The starting design is a helical minibinder of 65 residues. Its target is 3-[(3aS,4S,7aS)-7a-methyl-1,5-dioxo-octahydro-1H-inden-4-yl]propanoyl:CoA ligase-like isoform X1 from the nasuta subgroup, possibly just one domain of it.

Target sequence: MIIFQKRERFRTPKDGFTRDFLRFSMKMYYPLEIEEVIARMPEVAEVCVFGIWNEIDGDAAAASVVAKAGCQLTANQVLEFVAENISEDYKQLHAGVQIVSNLAKNLNGKVKRHTVKEEFLKATGQI

Starting binder: DEEAEAMRLLKDERLRFSARWFLDFIRSGIPLPARQNYELLMRRARDPRAKELIERRYRRFEAAQ

Computed backbone of the complex, before any changes:
């Protein structure tokens, strides 16, 4: 069956920040699970994984990744690494991967997941 | 139809959701995740017929861009 919805691809329960897990087909998993895998790549300095909600399928995972200084890293390398290290099809980075120069952070230096997600959606044309 | 055939073949390989997201992004006209899902499917799928169908669909999307 073809997904035919033309809605805003993404909606979060309140601001996307109130949910620390991704839900898919009655299953629940955490962005940290995927973040920990991606962080094992020697080329990765920082990573933020977040869910992009679809009414039909639930959350699709996406990632914004910062490469270490002097390292070359492509989005496809991140996708392939996740595919090799996480076997579940529903946990793959279906909503995309972007290599970025930095992750948005609050005054305490903590990654602002909601802001990173908004920047990702705008940059990839998903909003 | 070819999309239904591709879905059945990829379901048998446990790639059903990768295939659904691929088609969703294709139909929504969102190029980056469409291409990334295409590449993921082409690397993970083993069935030559499934790969042929996905490639044909992706080429049609590319031509329309």
């Amino acid at each position: 069956m073809i997904i035919f919805q033309k809605r805003e691809r993404f909606r979060t329960p309140k601001d996307g920040f109130t949910r620390d897990f991704l839900r898919f087909s009655m299953k629940m998993y955490y962005p940290l699970e995927i973040e920990e895998v991606i962080a094992r790549m020697p080329e990765v300095a920082e990573v933020c994984v977040f869910g992009i909600w679809n009414e039909i399928d639930g959350d699709a995972a996406a990632a914004s990744v910062v490469a270490k200084a002097g390292c070359q890293l492509t989005a496809n390398q991140v996708l392939e690494f996740v595919a090799e290290n996480i076997s579940e099809d529903y946990k793959q980075l279906h909503a995309g991967v972007q290599i970025v120069s930095n992750l948005a952070k609050n005054l305490n230096g903590k990654v602002k997941r909601h802001t990173v997600k908004e920047e990702f959606l705008k940059a990839t044309g998903q909003i | 139809d070819e999309e239904a055939e591709a879905m059945r073949l990829l379901k048998d390989e446990r790639l059903r959701f990768s295939a659904r997201w691929f088609l969703d992004f294709i139909r929504s006209g969102i190029p980056l995740p469409a291409r990334q899902n295409y590449e993921l499917l082409m690397r993970r799928a083993r069935d030559p017929r499934a790969k042929e169908l996905i490639e044909r669909r992706y080429r049609r999307f590319e031509a329309a861009q």

The binder docks mainly through its second and third helices. On helix 2, F17, W21 and F25 lie against a target surface that includes F24, Y90, H94 and A95. Helix 3 runs past target N76, L79 and E80 and reaches the strand residue V97. Every structure and effect described here comes from a model's assessment of the interface, not from measurement.

Each step edits the parent sequence, meaning the best design so far. All edits are to the binder.

Problem 1. What does S18M, in helix 2, do to the starting design?

Solution. Predicted binding is improved. Serine hydrogen-bonds to target D89 and H94, whereas methionine only grazes H94, and the backbone bonds from binder R16 and F17 to D89 disappear too. However, binder R14 gains hydrogen bonds to the target backbone at A83, I86 and S87. The benefit may come from this rearrangement more than from methionine's own contact. S18M enters the parent sequence.

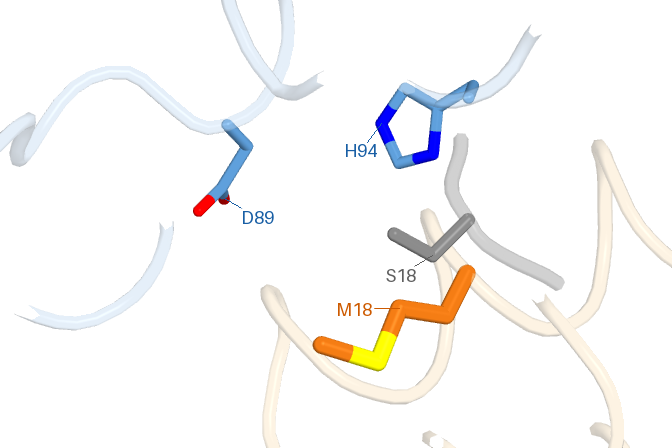
S18M beside target D89 and H94, with the old side chain gray, the new one orange and target residues blue. Dashes in these pictures mark polar contacts in a single prediction; a bond that most other predictions lack is treated as absent in the text.

Problem 2. How does the design respond to F25H, also in helix 2?

Solution. Computed binding goes down sharply. Phenylalanine rests against target F10, H94 and A95, while histidine keeps only A95. Salt bridges from binder R14 to target D89 and from binder D24 to target R9 also vanish. A smaller, more polar ring probably suits this largely nonpolar patch poorly. F25 stays.

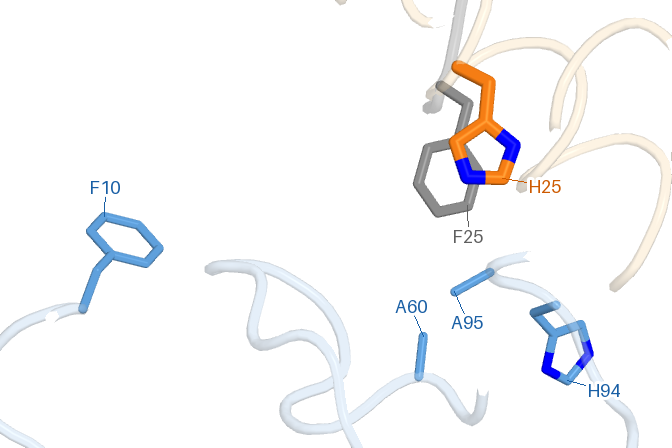
F25H with target F10, A60, H94 and A95.

Problem 3. What follows from R57M in helix 4?

Solution. Predicted binding is essentially unchanged. Neither arginine nor methionine makes lasting contact with the target, so the side chain seems to matter little. Binder D24 loses its salt bridge to target R9, and binder I30 leaves target F10, at no evident cost. The edit is not adopted.

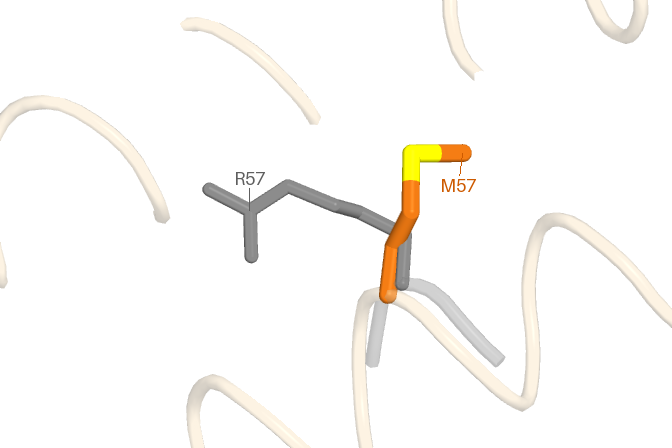
R57M, with no target residue near enough to draw.

Problem 4. What is the joint effect of D24G in helix 2 and R43Y in helix 3?

Solution. The pair is computed to be strongly unfavorable. Binder D24 forms a salt bridge with target R9, though it also lies near the like charge of target D57; glycine makes no stable contact. Binder R43 lies against target N76 and pairs with E80, which tyrosine merely brushes. Lost charge pairing and glycine's tendency to loosen helices are both plausible causes, but this step cannot separate the edits. Both are dropped.

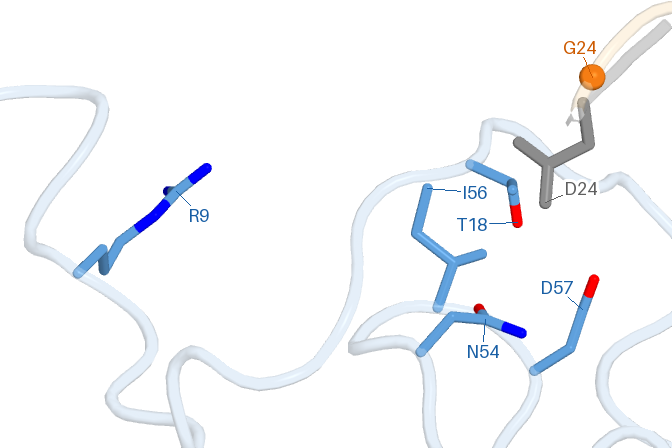
D24G with target R9, N54, I56 and D57.

Problem 5. How does Q36M, in helix 3, fare?

Solution. The modelled interface deteriorates badly, and the binder can no longer be placed reliably. Glutamine sits against target L79 and hydrogen-bonds to the backbone of V97. Methionine is similar in size but has no amide, which suggests that this bond to the strand helps fix helix 3 in place. Q36 is retained.

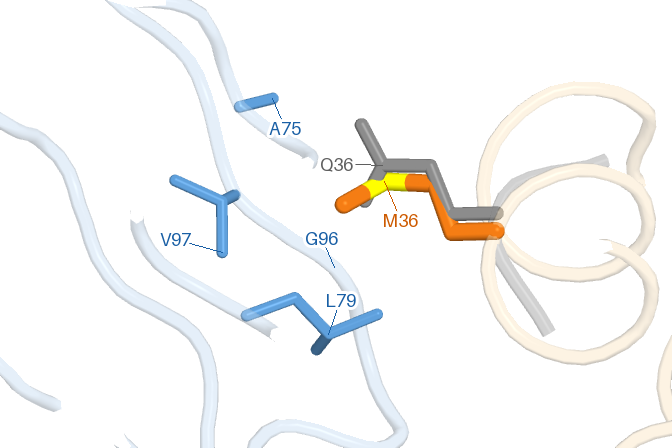
Q36M with target A75, L79, G96 and V97.

Problem 6. What happens when D24H and S28R are made together in helix 2?

Solution. Computed binding goes up. Histidine gives up the salt bridge to target R9, settles against N54 and removes a negative charge from beside target D57. Binder S28 only skims target K6 and R9, and arginine finds no regular partner. The contacts point toward position 24, but neither edit is tested alone, so the credit is shared. Both join the parent sequence, showing that the R9 salt bridge is dispensable in this combination.

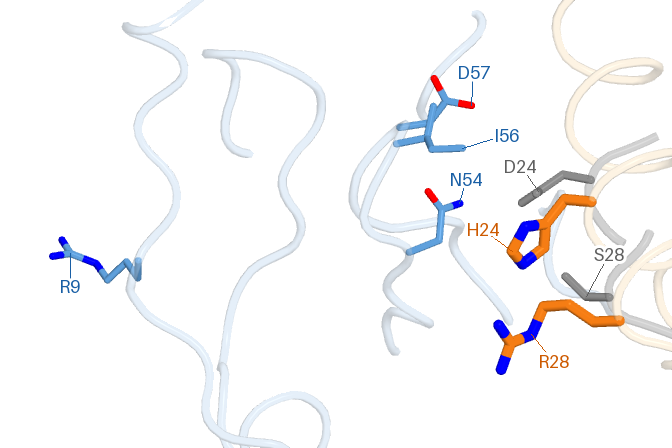
D24H and S28R with target R9, N54, I56 and D57.

Problem 7. What does R20P do in helix 2?

Solution. Predicted binding is greatly reduced, and no dependable docked arrangement emerges. Arginine forms a salt bridge with target D57. Proline removes that charge and also lacks the backbone NH that a helix uses for its internal hydrogen bonds. Either change could be responsible. The parent sequence keeps R20.

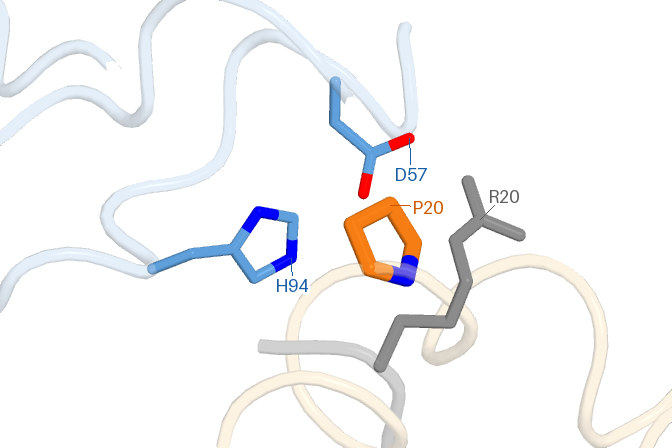
R20P near target D57 and H94, with the variant overlaid on the earlier design's pose.

Problem 8. What results from combining E13Y in helix 2 with R43Y in helix 3?

Solution. The modelled interface deteriorates markedly. At binder position 13, glutamate and tyrosine alike make only glancing contact with target D89. At position 43, arginine's hydrogen bond to target N76 and salt bridge to E80 are lost, and tyrosine makes no lasting contact. R43Y is common to this step and step 4, making it the likelier cause, though it is never isolated. Neither edit is kept.

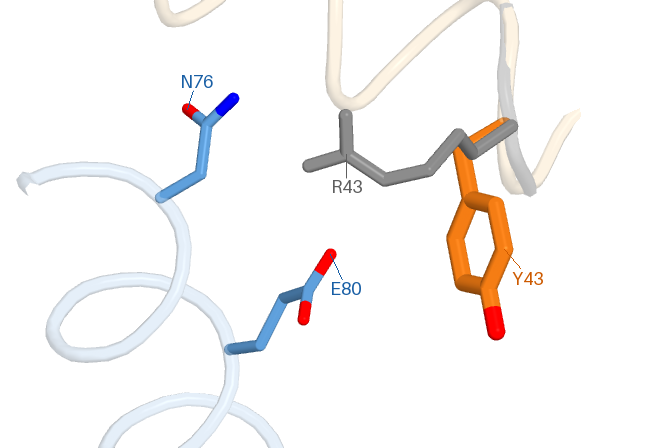
R43Y with target N76 and E80.

Problem 9. What is the effect of L40K in helix 3?

Solution. This edit is computed to be highly unfavorable. Leucine nestles against target L79 and E80, whereas lysine only skims those residues, A83 and Q92. Although E80 is acidic, no salt bridge to the lysine appears. The site seems to reward nonpolar packing more than an opposite charge. L40K is discarded.

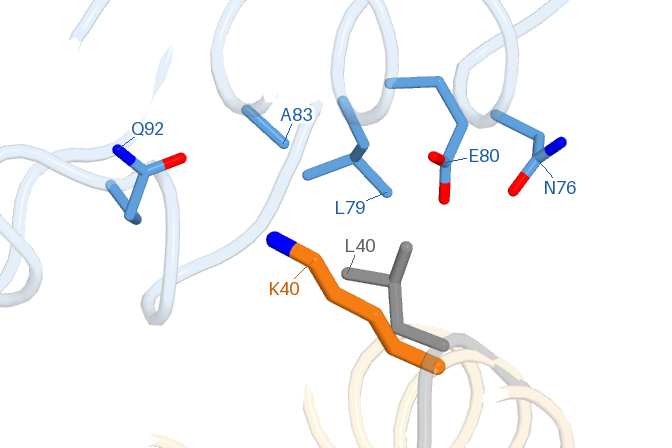
L40K with target N76, L79, E80, A83 and Q92.

Problem 10. How does N37L, in helix 3, compare with the parent sequence?

Solution. The modelled interface improves. Asparagine hydrogen-bonds to the backbone of target H94, and leucine instead packs against that residue. Binder F17 gains contact with target S25 while leaving Y90, and binder W21 gains contact with target F24 and a hydrogen bond to D57. Nonpolar packing, perhaps helped by leucine's greater preference for helices, appears to outweigh the lost bond. N37L is carried forward.

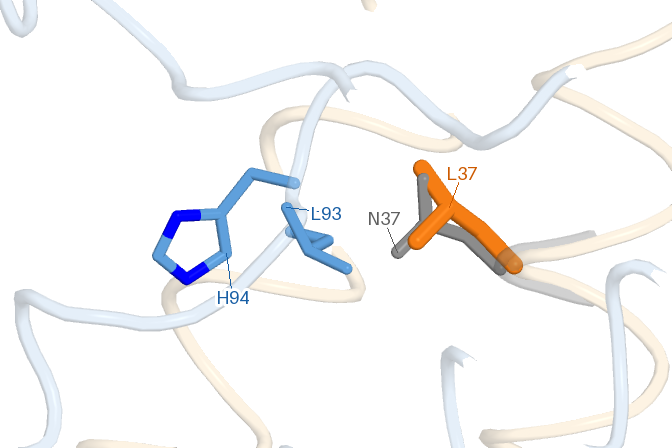
N37L with target L93 and H94.

Problem 11. What does R57M in helix 4 do in this updated parent sequence?

Solution. Computed binding stays about level. Once more, neither side chain engages the target consistently. Binder F17 regains contact with target Y90, but this brings no clear benefit. The binder keeps R57.

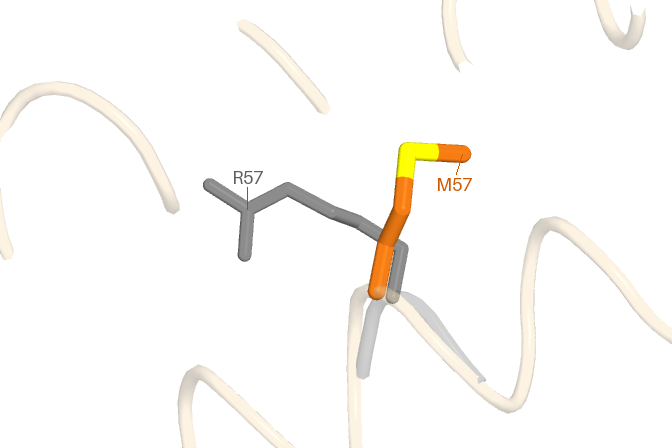
R57M, with no target residue within drawing range.

Problem 12. What comes of L40F in helix 3?

Solution. The edit is computed to be favorable. In this parent sequence, leucine rests on target E80, while phenylalanine covers both E80 and A83. Binder F17 also picks up target Y90, and binder P33 meets target T124. The broad ring probably covers more of the target helix, lying over the alanine and the nonpolar stem of the glutamate. L40F becomes part of the parent sequence.

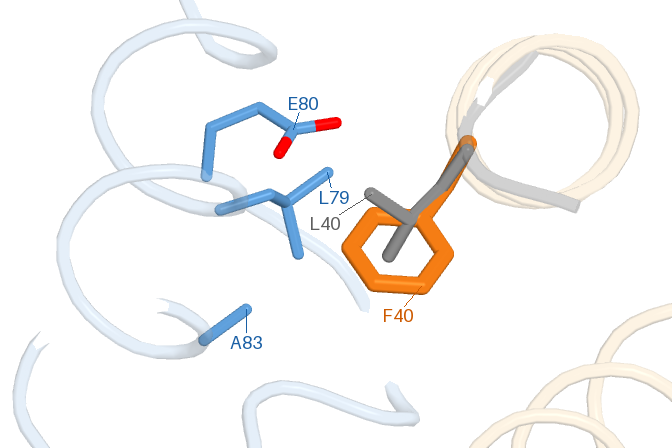
L40F with target L79, E80 and A83.

Problem 13. How does the design take F25M in helix 2?

Solution. Computed binding goes down steeply. Both side chains touch target A95, so the direct contact does not explain the result. Nearby, packing is lost between binder F17 and target Y90, binder W21 and target D57, and binder H24 and target N54, although binder R28 gains a hydrogen bond to target Q126. Taken with F25H, this suggests that a rigid, nonpolar ring supports the surrounding interface. F25 remains.

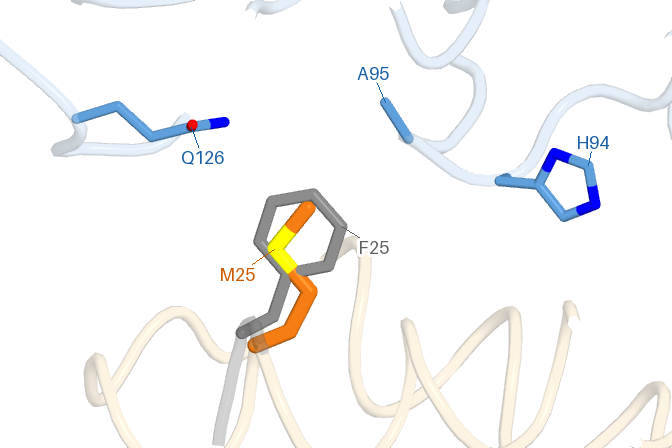
F25M with target H94, A95 and Q126.

Problem 14. What is the effect of F17Y in helix 2?

Solution. Predicted binding is about the same. Tyrosine preserves phenylalanine's packing against target F24, S25, D89, Y90 and H94, and adds a hydrogen bond to S25. That bond may only repay the cost of taking the hydroxyl out of water. The parent sequence keeps F17.

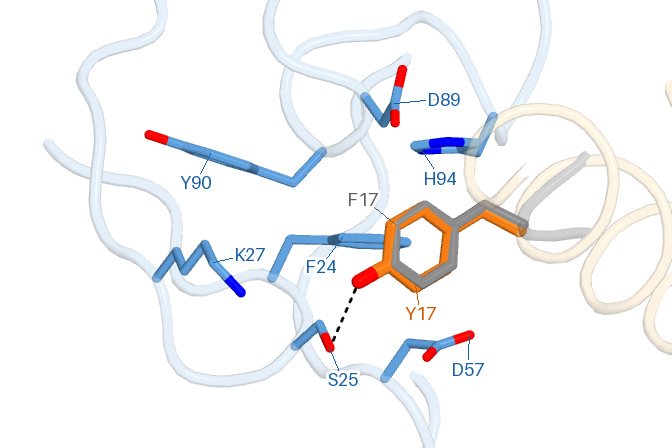
F17Y with target F24, S25, D89, Y90 and H94.

Problem 15. What does I30Y do in the loop between helices 2 and 3?

Solution. The edit is computed to be roughly neutral, although the binder docks differently. Isoleucine touches target Q126. In the new arrangement, tyrosine lies against target F24, D57, A60 and H94 and hydrogen-bonds to N54 and D57. This is largely the patch that binder W21 occupies in the parent sequence, so the new contacts probably replace existing ones instead of adding to them. I30Y is set aside.

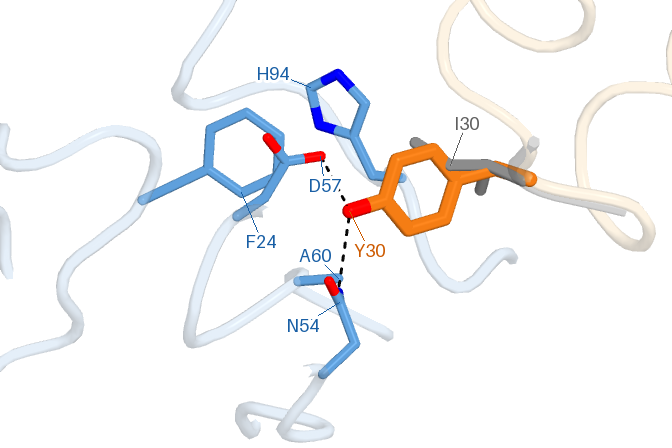
I30Y with target F24, N54, D57, A60 and H94, with the old binder overlaid on the new pose.

Problem 16. What follows from F40E in helix 3?

Solution. Predicted binding is severely reduced, leaving the binder's placement uncertain. Phenylalanine covers target E80 and A83. Glutamate would give up that nonpolar surface and bring a negative charge next to E80. Together with L40K, this suggests that charge of either sign is unwelcome here. F40 stays.

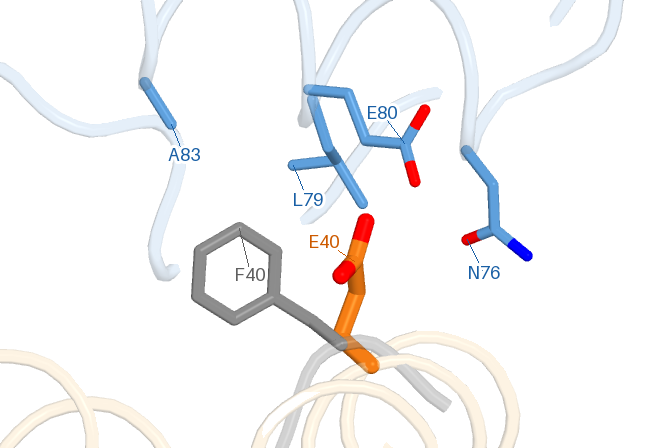
F40E with target N76, L79, E80 and A83.

Problem 17. How does E39M, in helix 3, fare?

Solution. The modelled interface is neither clearly better nor worse. Glutamate hydrogen-bonds to target N76, whereas methionine leans against it, and binder Q36 gains a backbone hydrogen bond to the same residue. These contacts appear to be a roughly even trade. E39 is retained.

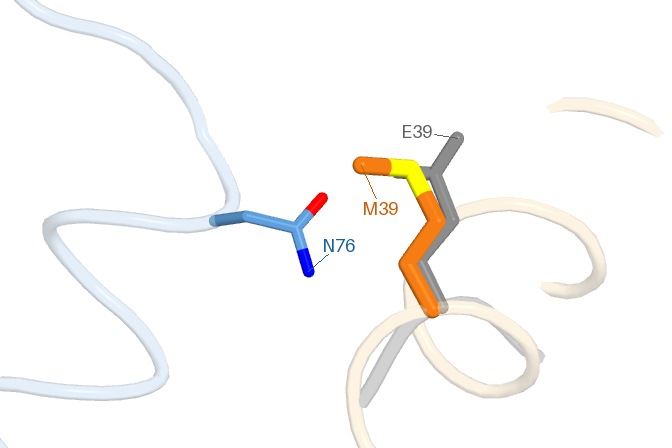
E39M with target N76.

The best design overall is the parent sequence from step 12, carrying S18M, D24H, S28R, N37L and L40F. Its predicted binding is much improved over the start, and its interface is modelled with confidence.

Final binder: DEEAEAMRLLKDERLRFMARWFLHFIRRGIPLPARQLYEFLMRRARDPRAKELIERRYRRFEAAQ

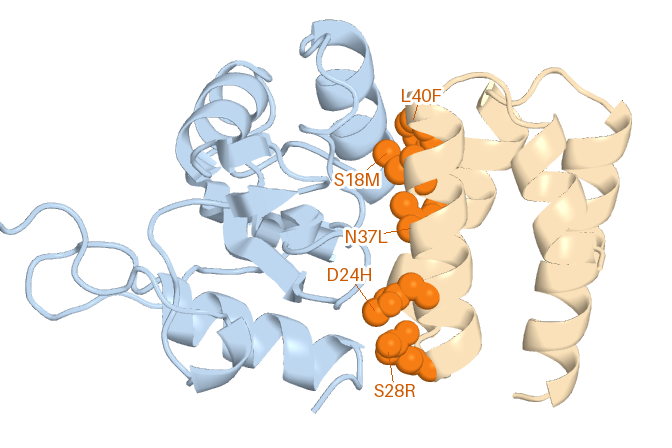
The final complex, with the target pale blue, the binder pale orange and side chains that differ from the start as orange spheres.

For this target, the predictions favor a nonpolar core around target H94 and A95, built from binder F17, M18, W21, F25 and L37. Position 17 accepts phenylalanine or tyrosine, while position 25 prefers phenylalanine to histidine or methionine. Position 40 favors a large hydrophobic ring over target E80 and A83.

Around that core, the predictions favor keeping binder Q36 bonded to the backbone of target V97, and binder R20 and R43 facing target D57 and E80, though the evidence for R43 comes only from paired edits. Histidine at 24, against target N54, is favored in combination with R28. Binder R14 and R44 also pair with acidic target residues, but like W21 they are never edited, so their importance is inferred from contacts alone.

The changes to avoid are charge at position 40, proline at 20, and loss of the amide at 36 or the phenyl ring at 25. The edits tried at binder positions 30, 39 and 57 offer no clear predicted gain.